Designing an antibody against a transposase IS200-like domain

A tryptophan on one strand of the target, a transposase IS200-like domain-containing protein, sits in the middle of the site where this antibody Fv docks. A helix with several glutamates runs along one side, and further strands and loops lie on the other. All structures and binding outcomes here are model predictions, and experiments might show something different.

Target sequence: MGVTLRTNANIAFQCAYHVVWCPKYRRKVIGGRMERRLKEIIVEVIEEKGAWLIEMETMPDHVHLLVEVDPQYGVHKLVKAIKGRSSRLLREEFPWLRSRLPSLWTNSYFVATVGGAPLSVIKRYVETQKDR

Starting antibody: VH: DVQLQESGPSLVKPSQTLSLTCSVTGDSNTGAFWSWIRKFPGNRLEYMGFVTYEGSTSYNPSLKSRISITRDTSKNQYYLDLNSVTTEDTATYYCANHFRGYWGQGTLVTVSA VL: DIVLTQSPATLSVTPGNSVSLSCRASQSITSNLHWYQQKSHESPRLLIKYAFMSLSGIPSRFSGSGSGTDFTLSINSVETEDFGMYFCQQTYSYSSTFGGGTKLEIK

Predicted structure:
Amino acid sequence: MGVTLRTNANIAFQCAYHVVWCPKYRRKVIGGRMERRLKEIIVEVIEEKGAWLIEMETMPDHVHLLVEVDPQYGVHKLVKAIKGRSSRLLREEFPWLRSRLPSLWTNSYFVATVGGAPLSVIKRYVETQKDR
Amino acid sequence: DVQLQESGPSLVKPSQTLSLTCSVTGDSNTGAFWSWIRKFPGNRLEYMGFVTYEGSTSYNPSLKSRISITRDTSKNQYYLDLNSVTTEDTATYYCANHFRGYWGQGTLVTVSA
Amino acid sequence: DIVLTQSPATLSVTPGNSVSLSCRASQSITSNLHWYQQKSHESPRLLIKYAFMSLSGIPSRFSGSGSGTDFTLSINSVETEDFGMYFCQQTYSYSSTFGGGTKLEIK
Repeated sequence: MGVTLRTNANIAFQCAYHVVWCPKYRRKVIGGRMERRLKEIIVEVIEEKGAWLIEMETMPDHVHLLVEVDPQYGVHKLVKAIKGRSSRLLREEFPWLRSRLPSLWTNSYFVATVGGAPLSVIKRYVETQKDR
Repeated sequence: DVQLQESGPSLVKPSQTLSLTCSVTGDSNTGAFWSWIRKFPGNRLEYMGFVTYEGSTSYNPSLKSRISITRDTSKNQYYLDLNSVTTEDTATYYCANHFRGYWGQGTLVTVSA
Repeated sequence: DIVLTQSPATLSVTPGNSVSLSCRASQSITSNLHWYQQKSHESPRLLIKYAFMSLSGIPSRFSGSGSGTDFTLSINSVETEDFGMYFCQQTYSYSSTFGGGTKLEIK
């Protein structure tokens, strides 16, 4: 895959990523006030880690980000930070998450570089999270 | 408690290089995007570009041939150089933290013969 | 470049009344739009980020909405300290842009 480069005089970020992850068992828990808080937490972590958020879409059963970060080892740390902090904070703020799920998120996430996976691949990933 | 302050000349002659310094106190965030924005007479704002703590930059394409944004992390300072200025570069120049919403007070730079 | 068109250019309002300020993008920018207030002789103040997220310390009378191309900043029960310029900014692209601004003034 080619790296999308911004034109500038000095340095460009090399990679943007599609990132997708799901609640445990792909449960439809993202909505209402919880969804709003999730988006706020995502933005906070992105700002702290120096990434650039391009797109953020939340569905009841998954989260999709388009984000530019430093090399691939940076996107992994970013996603771990988002999932970890959001799980802790959201389970504190919305106790019904604790009673419904043993953990907020599945252990995995999907990642692809820009121009990467077609919609069918992303949909298949989300569908496989139902039993996880 | 983060403060940003612009400094540099208030008057620059056409064809010269405009050089400004942004001094940051109260916080030094390695993940931050440090931006320069200018406001023209008539209240039009223009985003000029940014530099990160690590040295990565992005510039407004309309300024790309004339602009350089650099930093000195040991002094927590960020610099704007704009080459070959004309009277159309007369503006109030701000430095800002892209994500945190902190802005300097702004410094008016007039380009005049 | 992504053009942001703010309307109206000037909005006159009596304190206590509510207003809505518009920002329209020339292409979808998802929710990657931010609202600033700038009073005379002050630096811009970030009010709302990512269309709806109020910064800490921003009065609850300010709220943001919209996604895609059409965005609104709402001020419920305008107070005298709210008069000044309001700008929208998109950061969907690294070539960020601002709208032309709306002047909110006393009627």

Numbering runs sequentially along each chain. Antibody residues are marked heavy or light, and the rest belong to the target. At the start, heavy F33 and F50 and light T91 and Y94 surround the tryptophan, target W52. Each design is built from the current lead and compared with it, beginning with the starting antibody.

What happens with heavy S28P and G31N in CDR-H1, heavy H98L in CDR-H3 and light F52S in CDR-L2?

Result: By the model, this design is much less likely to bind. In the lead, light F52 lies against target R36 and K39, with a backbone hydrogen bond to R36. Heavy G31 grazes target E47 through G50, heavy H98 grazes target W52, and heavy S28 has no lasting contact. Losing the light F52 ring may matter, but the variant cannot be placed reliably and no swap can be singled out.

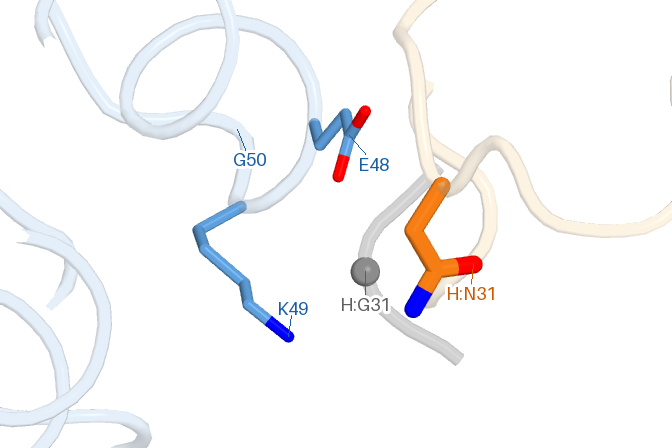
Heavy G31N beside target E48, K49 and G50, with the old side chain gray, the new one orange and target residues blue. Each close-up shows one of several predicted models, with close polar atoms joined by dashes; the discussion ignores those that don't recur across predictions.

What does light M53K, in CDR-L2, do on its own?

Result: Predicted binding becomes far less likely. The methionine rests on K39, E40 and V43 of the target helix, and with lysine the model finds no dependable arrangement. Although lysine might pair with target E40, it probably brings an unwelcome charge to a patch formed by valine and the hydrocarbon stems of charged residues.

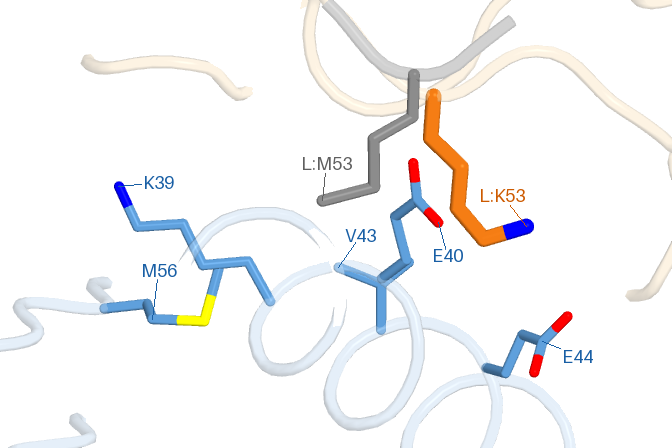
Light M53K with target K39, E40, V43, E44 and M56.

How does light M53Y fare at the same position?

Result: It too is far less likely to bind, by the model. The packing on target K39, E40 and V43 again gives way to an uncertain placement. Tyrosine is neutral, so charge cannot explain both results. The patch seems to suit a slim, flexible, nonpolar side chain better than a charged one or a rigid ring.

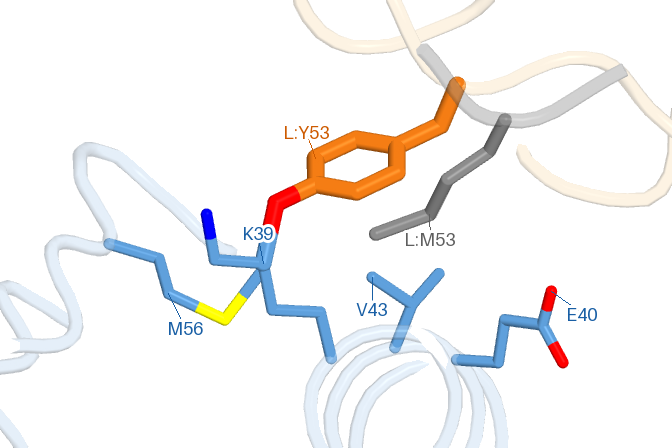
Light M53Y with target K39, E40, V43 and M56.

What follows from heavy G31H in CDR-H1, heavy G55L in CDR-H2, heavy F99Y in CDR-H3 and light T91V in CDR-L3?

Result: The model rates this design less likely to bind. The antibody shifts, and heavy Y99 lies on target W52, whereas the phenylalanine lay on target E47. Light V91 only brushes W52, which the threonine both packed against and held by a backbone hydrogen bond. Heavy positions 31 and 55 lose their faint contacts, heavy F33 leaves target G50 and A51, and heavy F50 leaves W52. A looser hold around the tryptophan is a plausible cause.

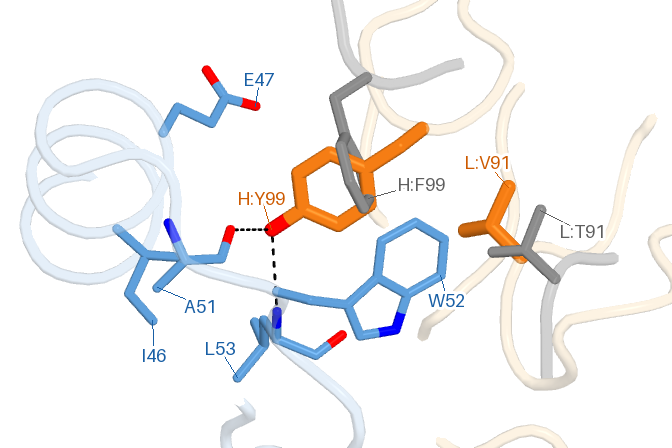
Heavy F99Y and light T91V near target E47, W52 and L53, with the old binder laid onto the new pose.

What about heavy S58L in CDR-H2 and H98M in CDR-H3, together with light F52Y and M53F in CDR-L2?

Result: Binding is much less likely in the model, which cannot settle on a docked structure. The heavy swaps replace residues with little or no target contact, while the light swaps alter the pair resting on target R36, K39, E40 and V43. Another ring at light 53 echoes the tyrosine result, although the other swaps could contribute.

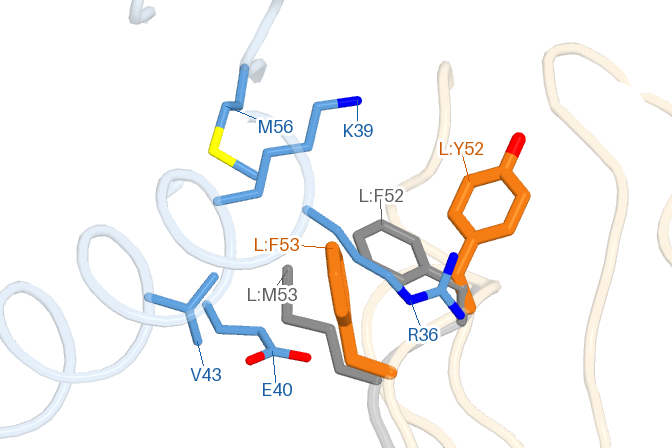
Light M53F and F52Y near target R36, K39, E40 and V43, with the variant laid onto the earlier design's pose.

What is the effect of light Y92L and S93G in CDR-L3?

Result: The design is about as likely to bind, by the model, and the lead stays. Leucine keeps the tyrosine's contact with target I54 but not with E55, and glycine grazes target W52 as serine did. As the antibody shifts, light N32 loses its hydrogen bond to the target L53 backbone and light T91 stops packing on W52. The contacts do not explain why these losses cost so little.

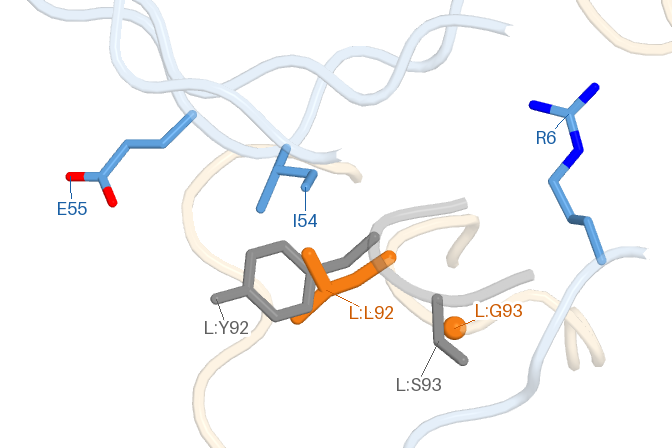
Light Y92L and S93G with target R6, I54 and E55.

What does heavy F99H do in CDR-H3?

Result: The model finds this design more likely to bind, and it becomes the current lead. Phenylalanine packed on target E47, while histidine, in a shifted pose, packs on both E47 and W52. The earlier tyrosine packed only on W52. A smaller, polar ring may fit better between an acidic side chain and an aromatic one.

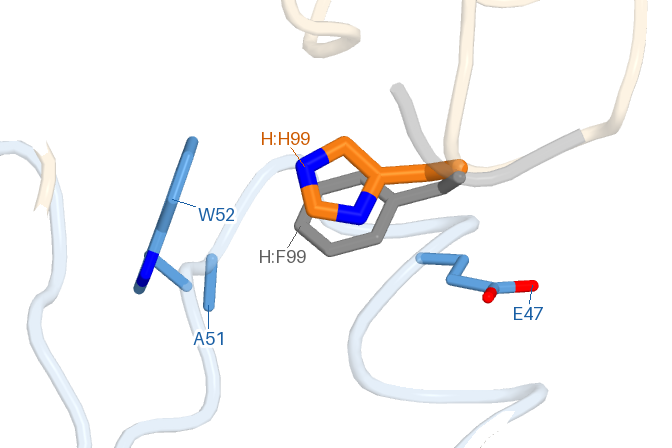
Heavy F99H with target E47, A51 and W52.

How do heavy G31R in CDR-H1 and light S93T in CDR-L3 perform?

Result: Binding is predicted to be more likely, and both swaps are carried forward. Glycine only skimmed target K49 and G50. Arginine packs on target K49 and Y73, and its backbone hydrogen-bonds to that of G50. Light T93 grazes target W52 just as serine did, and the antibody moves so that light Y94 meets target A12. The new contacts suggest arginine contributes more, but this pair of swaps cannot establish that.

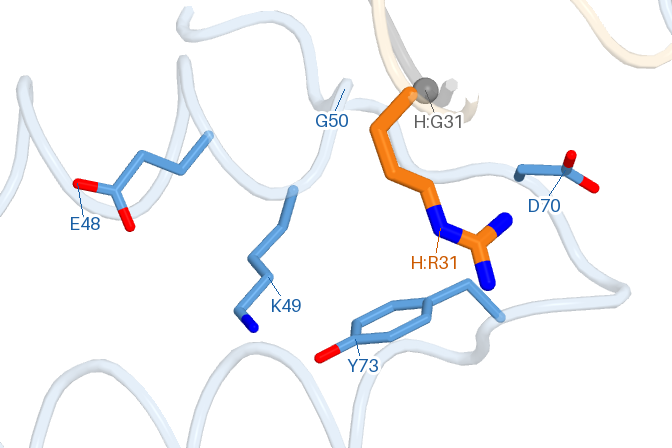
Heavy G31R with target E48, K49, G50, D70 and Y73.

What comes of heavy W34R in CDR-H1, heavy R100K in CDR-H3, light T30S in CDR-L1 and light S96I in CDR-L3?

Result: This design is more likely to bind, by the model, and takes over as the current lead with all four swaps. Light I96 packs on target W52, where serine had no lasting contact. Light S30 only brushes target I54 and E55, whereas threonine packed on E55. Heavy 34 stays off the target, and heavy 100 still grazes target E47. The pose shifts, and light Y94 leaves target A12. Added nonpolar cover for the tryptophan is an appealing explanation, though isoleucine is not tested alone.

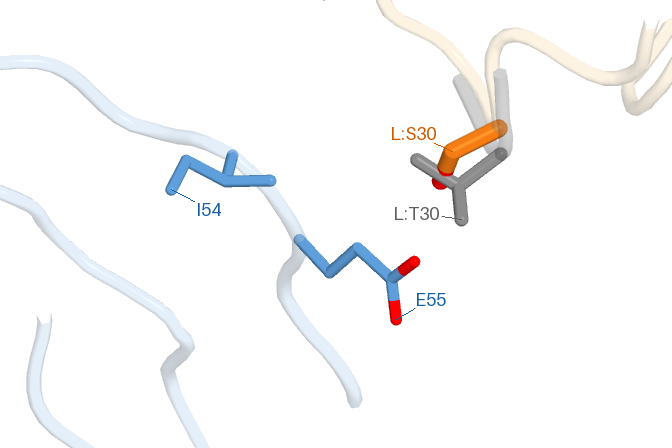
Light T30S with target I54 and E55.

What does heavy G55D do in CDR-H2?

Result: The predicted likelihood of binding is essentially unchanged, so the lead is kept. Glycine and aspartate both just skim target T7 and N8. At this edge of the interface, the added charge probably faces water.

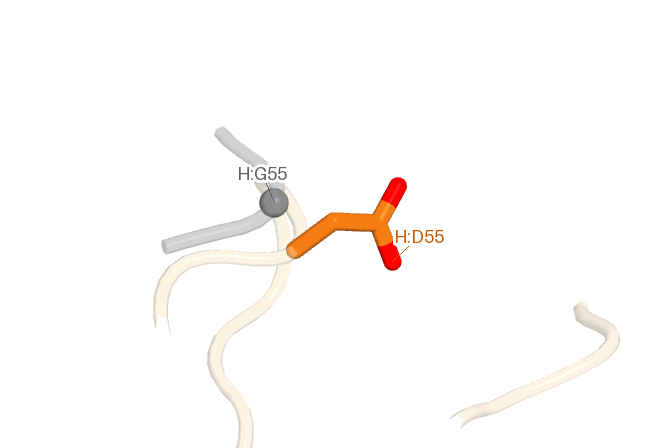
Heavy G55D, with no target residue close enough to be drawn.

What happens with heavy R31E in CDR-H1?

Result: The model makes this design less likely to bind. In the current lead, arginine hydrogen-bonds to the target K49 backbone and packs on K49 and Y73. Glutamate packs on target E48 and K49, losing the hydrogen bond and Y73. This single swap supports a role for arginine, which is long, donates hydrogen bonds and probably suits the nearby acidic residues better.

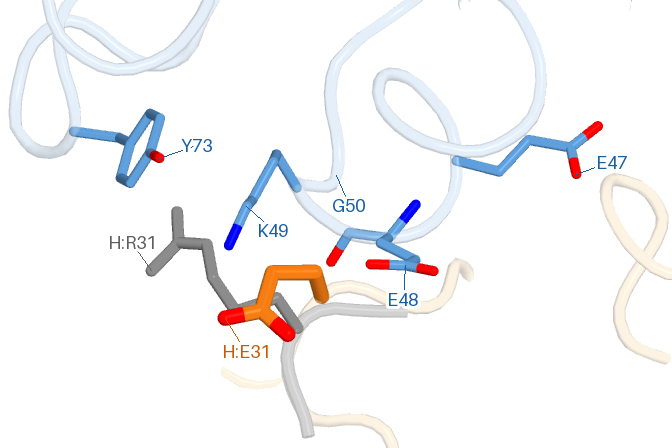
Heavy R31E with target E47, E48, K49, G50 and Y73.

What about heavy F33T, also in CDR-H1?

Result: Predicted binding becomes less likely. The phenylalanine lies against target G50 and W52, while threonine makes no lasting contact, and light Y94 also loses target L5. Threonine seems too short to replace a flat ring that covers both the glycine and the tryptophan.

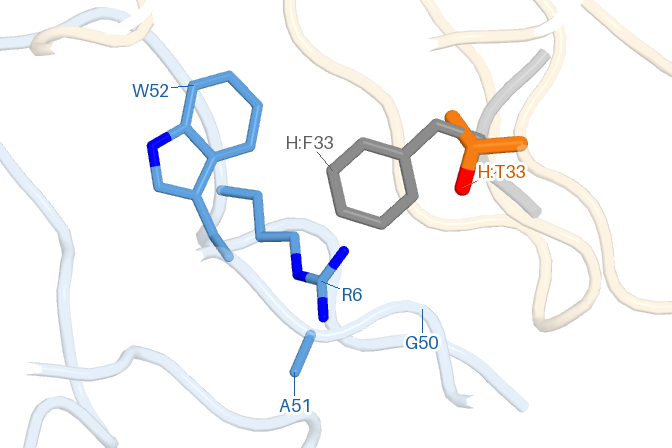
Heavy F33T with target R6, G50, A51 and W52.

How do heavy R31I in CDR-H1 and E54S in CDR-H2 fare together?

Result: By the model, the pair leaves the antibody less likely to bind. Isoleucine keeps none of arginine's hold on target K49 and Y73. Serine removes a negative charge close to target D70, but also gives up the glutamate's packing on D70 and Q72. Heavy T57 gains a hydrogen bond to target T7. Any relief from repulsion appears to be outweighed, and the serine's own effect remains unknown.

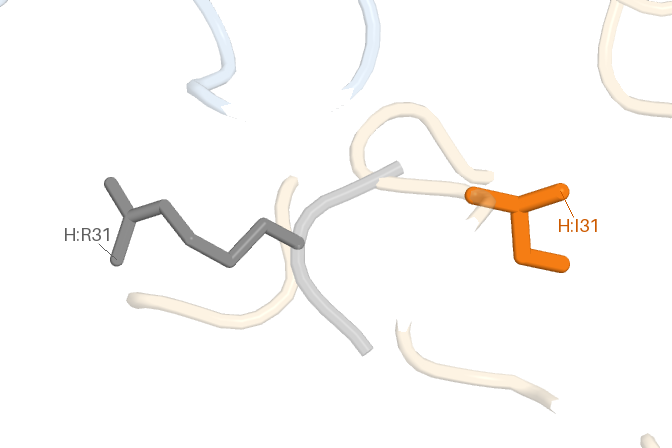
Heavy R31I, with the old binder laid onto the new pose and no target residue close enough to be drawn.

What follows from heavy N29K in CDR-H1, light S30I and N32Y in CDR-L1, and light Y94I in CDR-L3?

Result: The design is far less likely to bind, by the model, and has no trustworthy placement. In the lead, heavy N29 and light S30 only skim the target, but light N32 hydrogen-bonds to the backbone of target L53 and I54. Light Y94 packs on target T4, L5, R6, W52 and E68, with hydrogen bonds to R6 and E68. Isoleucine has neither its ring nor its hydroxyl. Replacing these two well-connected residues is the likeliest cause.

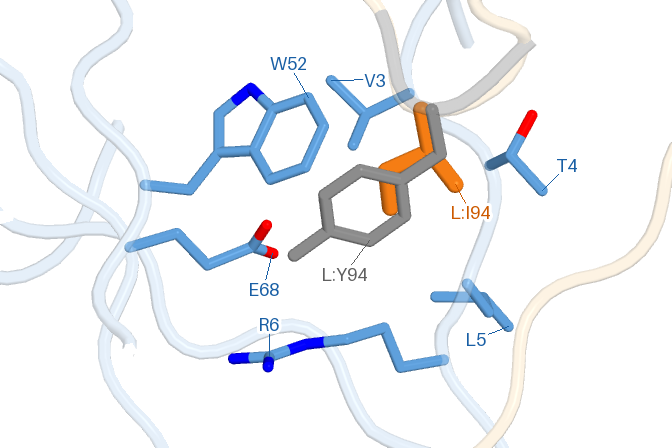
Light Y94I near target T4, L5, R6, W52 and E68, with the variant laid onto the earlier design's pose.

What is the effect of heavy F50E in CDR-H2 with light N32Y in CDR-L1?

Result: The model judges binding much less likely. Heavy E50 hydrogen-bonds to target W52 but gives up the ring's packing on W52 and R6. Light Y32 packs on target I54, and the backbone partners change from L53 and I54 to I54 and E55. Light T91 loses its hydrogen bond to W52, and light Y92 loses target I54 and E55. Heavy T52, heavy S56 and light Y50 gain contacts with target W52, D70 and E47, respectively. Those gains apparently cannot offset a charge beside the tryptophan, a displaced CDR-L3, or both.

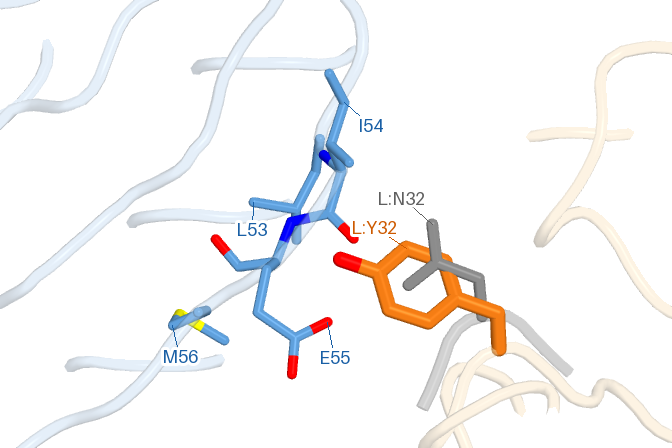
Light N32Y with target L53, I54, E55 and M56.

What comes of heavy F33Y in CDR-H1, heavy S56D in CDR-H2, heavy K100T in CDR-H3 and light T93R in CDR-L3?

Result: This design is far less likely to bind in the model. The antibody shifts, and heavy Y33 packs on target W52, I54 and E68, leaving G50. Light R93 forms salt bridges with target E55 and E57, whereas threonine only grazed target G2 and W52, and light F52 gains target E40. Heavy positions 56 and 100 lose their faint contacts. Heavy R31 no longer packs on target K49 and Y73, and light N32 loses its bond to target L53. The new salt bridges seem a poor trade for those established contacts.

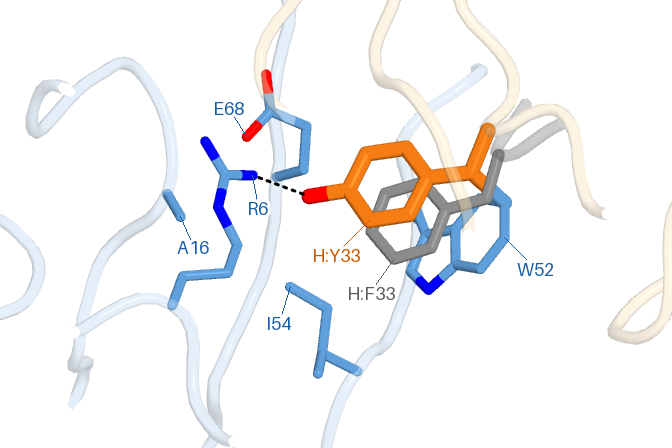
Heavy F33Y near target R6, W52, I54 and E68, with the old binder laid onto the new pose.

The best design overall carries heavy G31R, W34R, F99H and R100K with light T30S, S93T and S96I. By the model, it is far more likely to bind than the starting antibody, and its interface is predicted with confidence.

Final antibody: VH: DVQLQESGPSLVKPSQTLSLTCSVTGDSNTRAFRSWIRKFPGNRLEYMGFVTYEGSTSYNPSLKSRISITRDTSKNQYYLDLNSVTTEDTATYYCANHHKGYWGQGTLVTVSA VL: DIVLTQSPATLSVTPGNSVSLSCRASQSISSNLHWYQQKSHESPRLLIKYAFMSLSGIPSRFSGSGSGTDFTLSINSVETEDFGMYFCQQTYTYSITFGGGTKLEIK

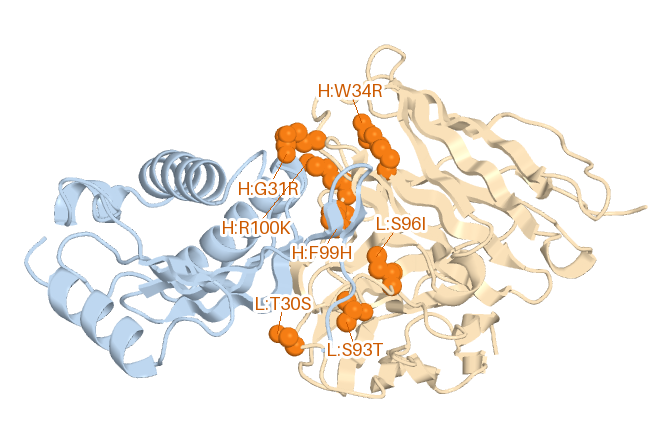
The whole final complex, with the target pale blue, the binder pale orange and side chains that differ from the start shown as orange spheres.

The predictions favor enclosing target W52 with rings and uncharged side chains: heavy F33, F50 and H99 and light T91, Y94 and I96. Single swaps support phenylalanine over threonine at heavy 33 and histidine over phenylalanine at heavy 99. Around this center, they favor arginine at heavy 31 for target K49 and Y73, and flexible, nonpolar methionine at light 53 for the helix, where light K49 also pairs with target E47. Light N32's hydrogen bonds to the target backbone and light Y94's to target R6 and E68 look worth keeping, though these residues are changed only alongside others.

The predictions disfavor lysine or a ring at light 53, an acid at heavy 31 and a short side chain at heavy 33. Less certainly, they also count against an acid at heavy 50 and tyrosine at light 32. Heavy 55 and light 92 and 93 tolerate some change, but new polar contacts are not predicted to help when they come at the cost of the existing fit around target W52.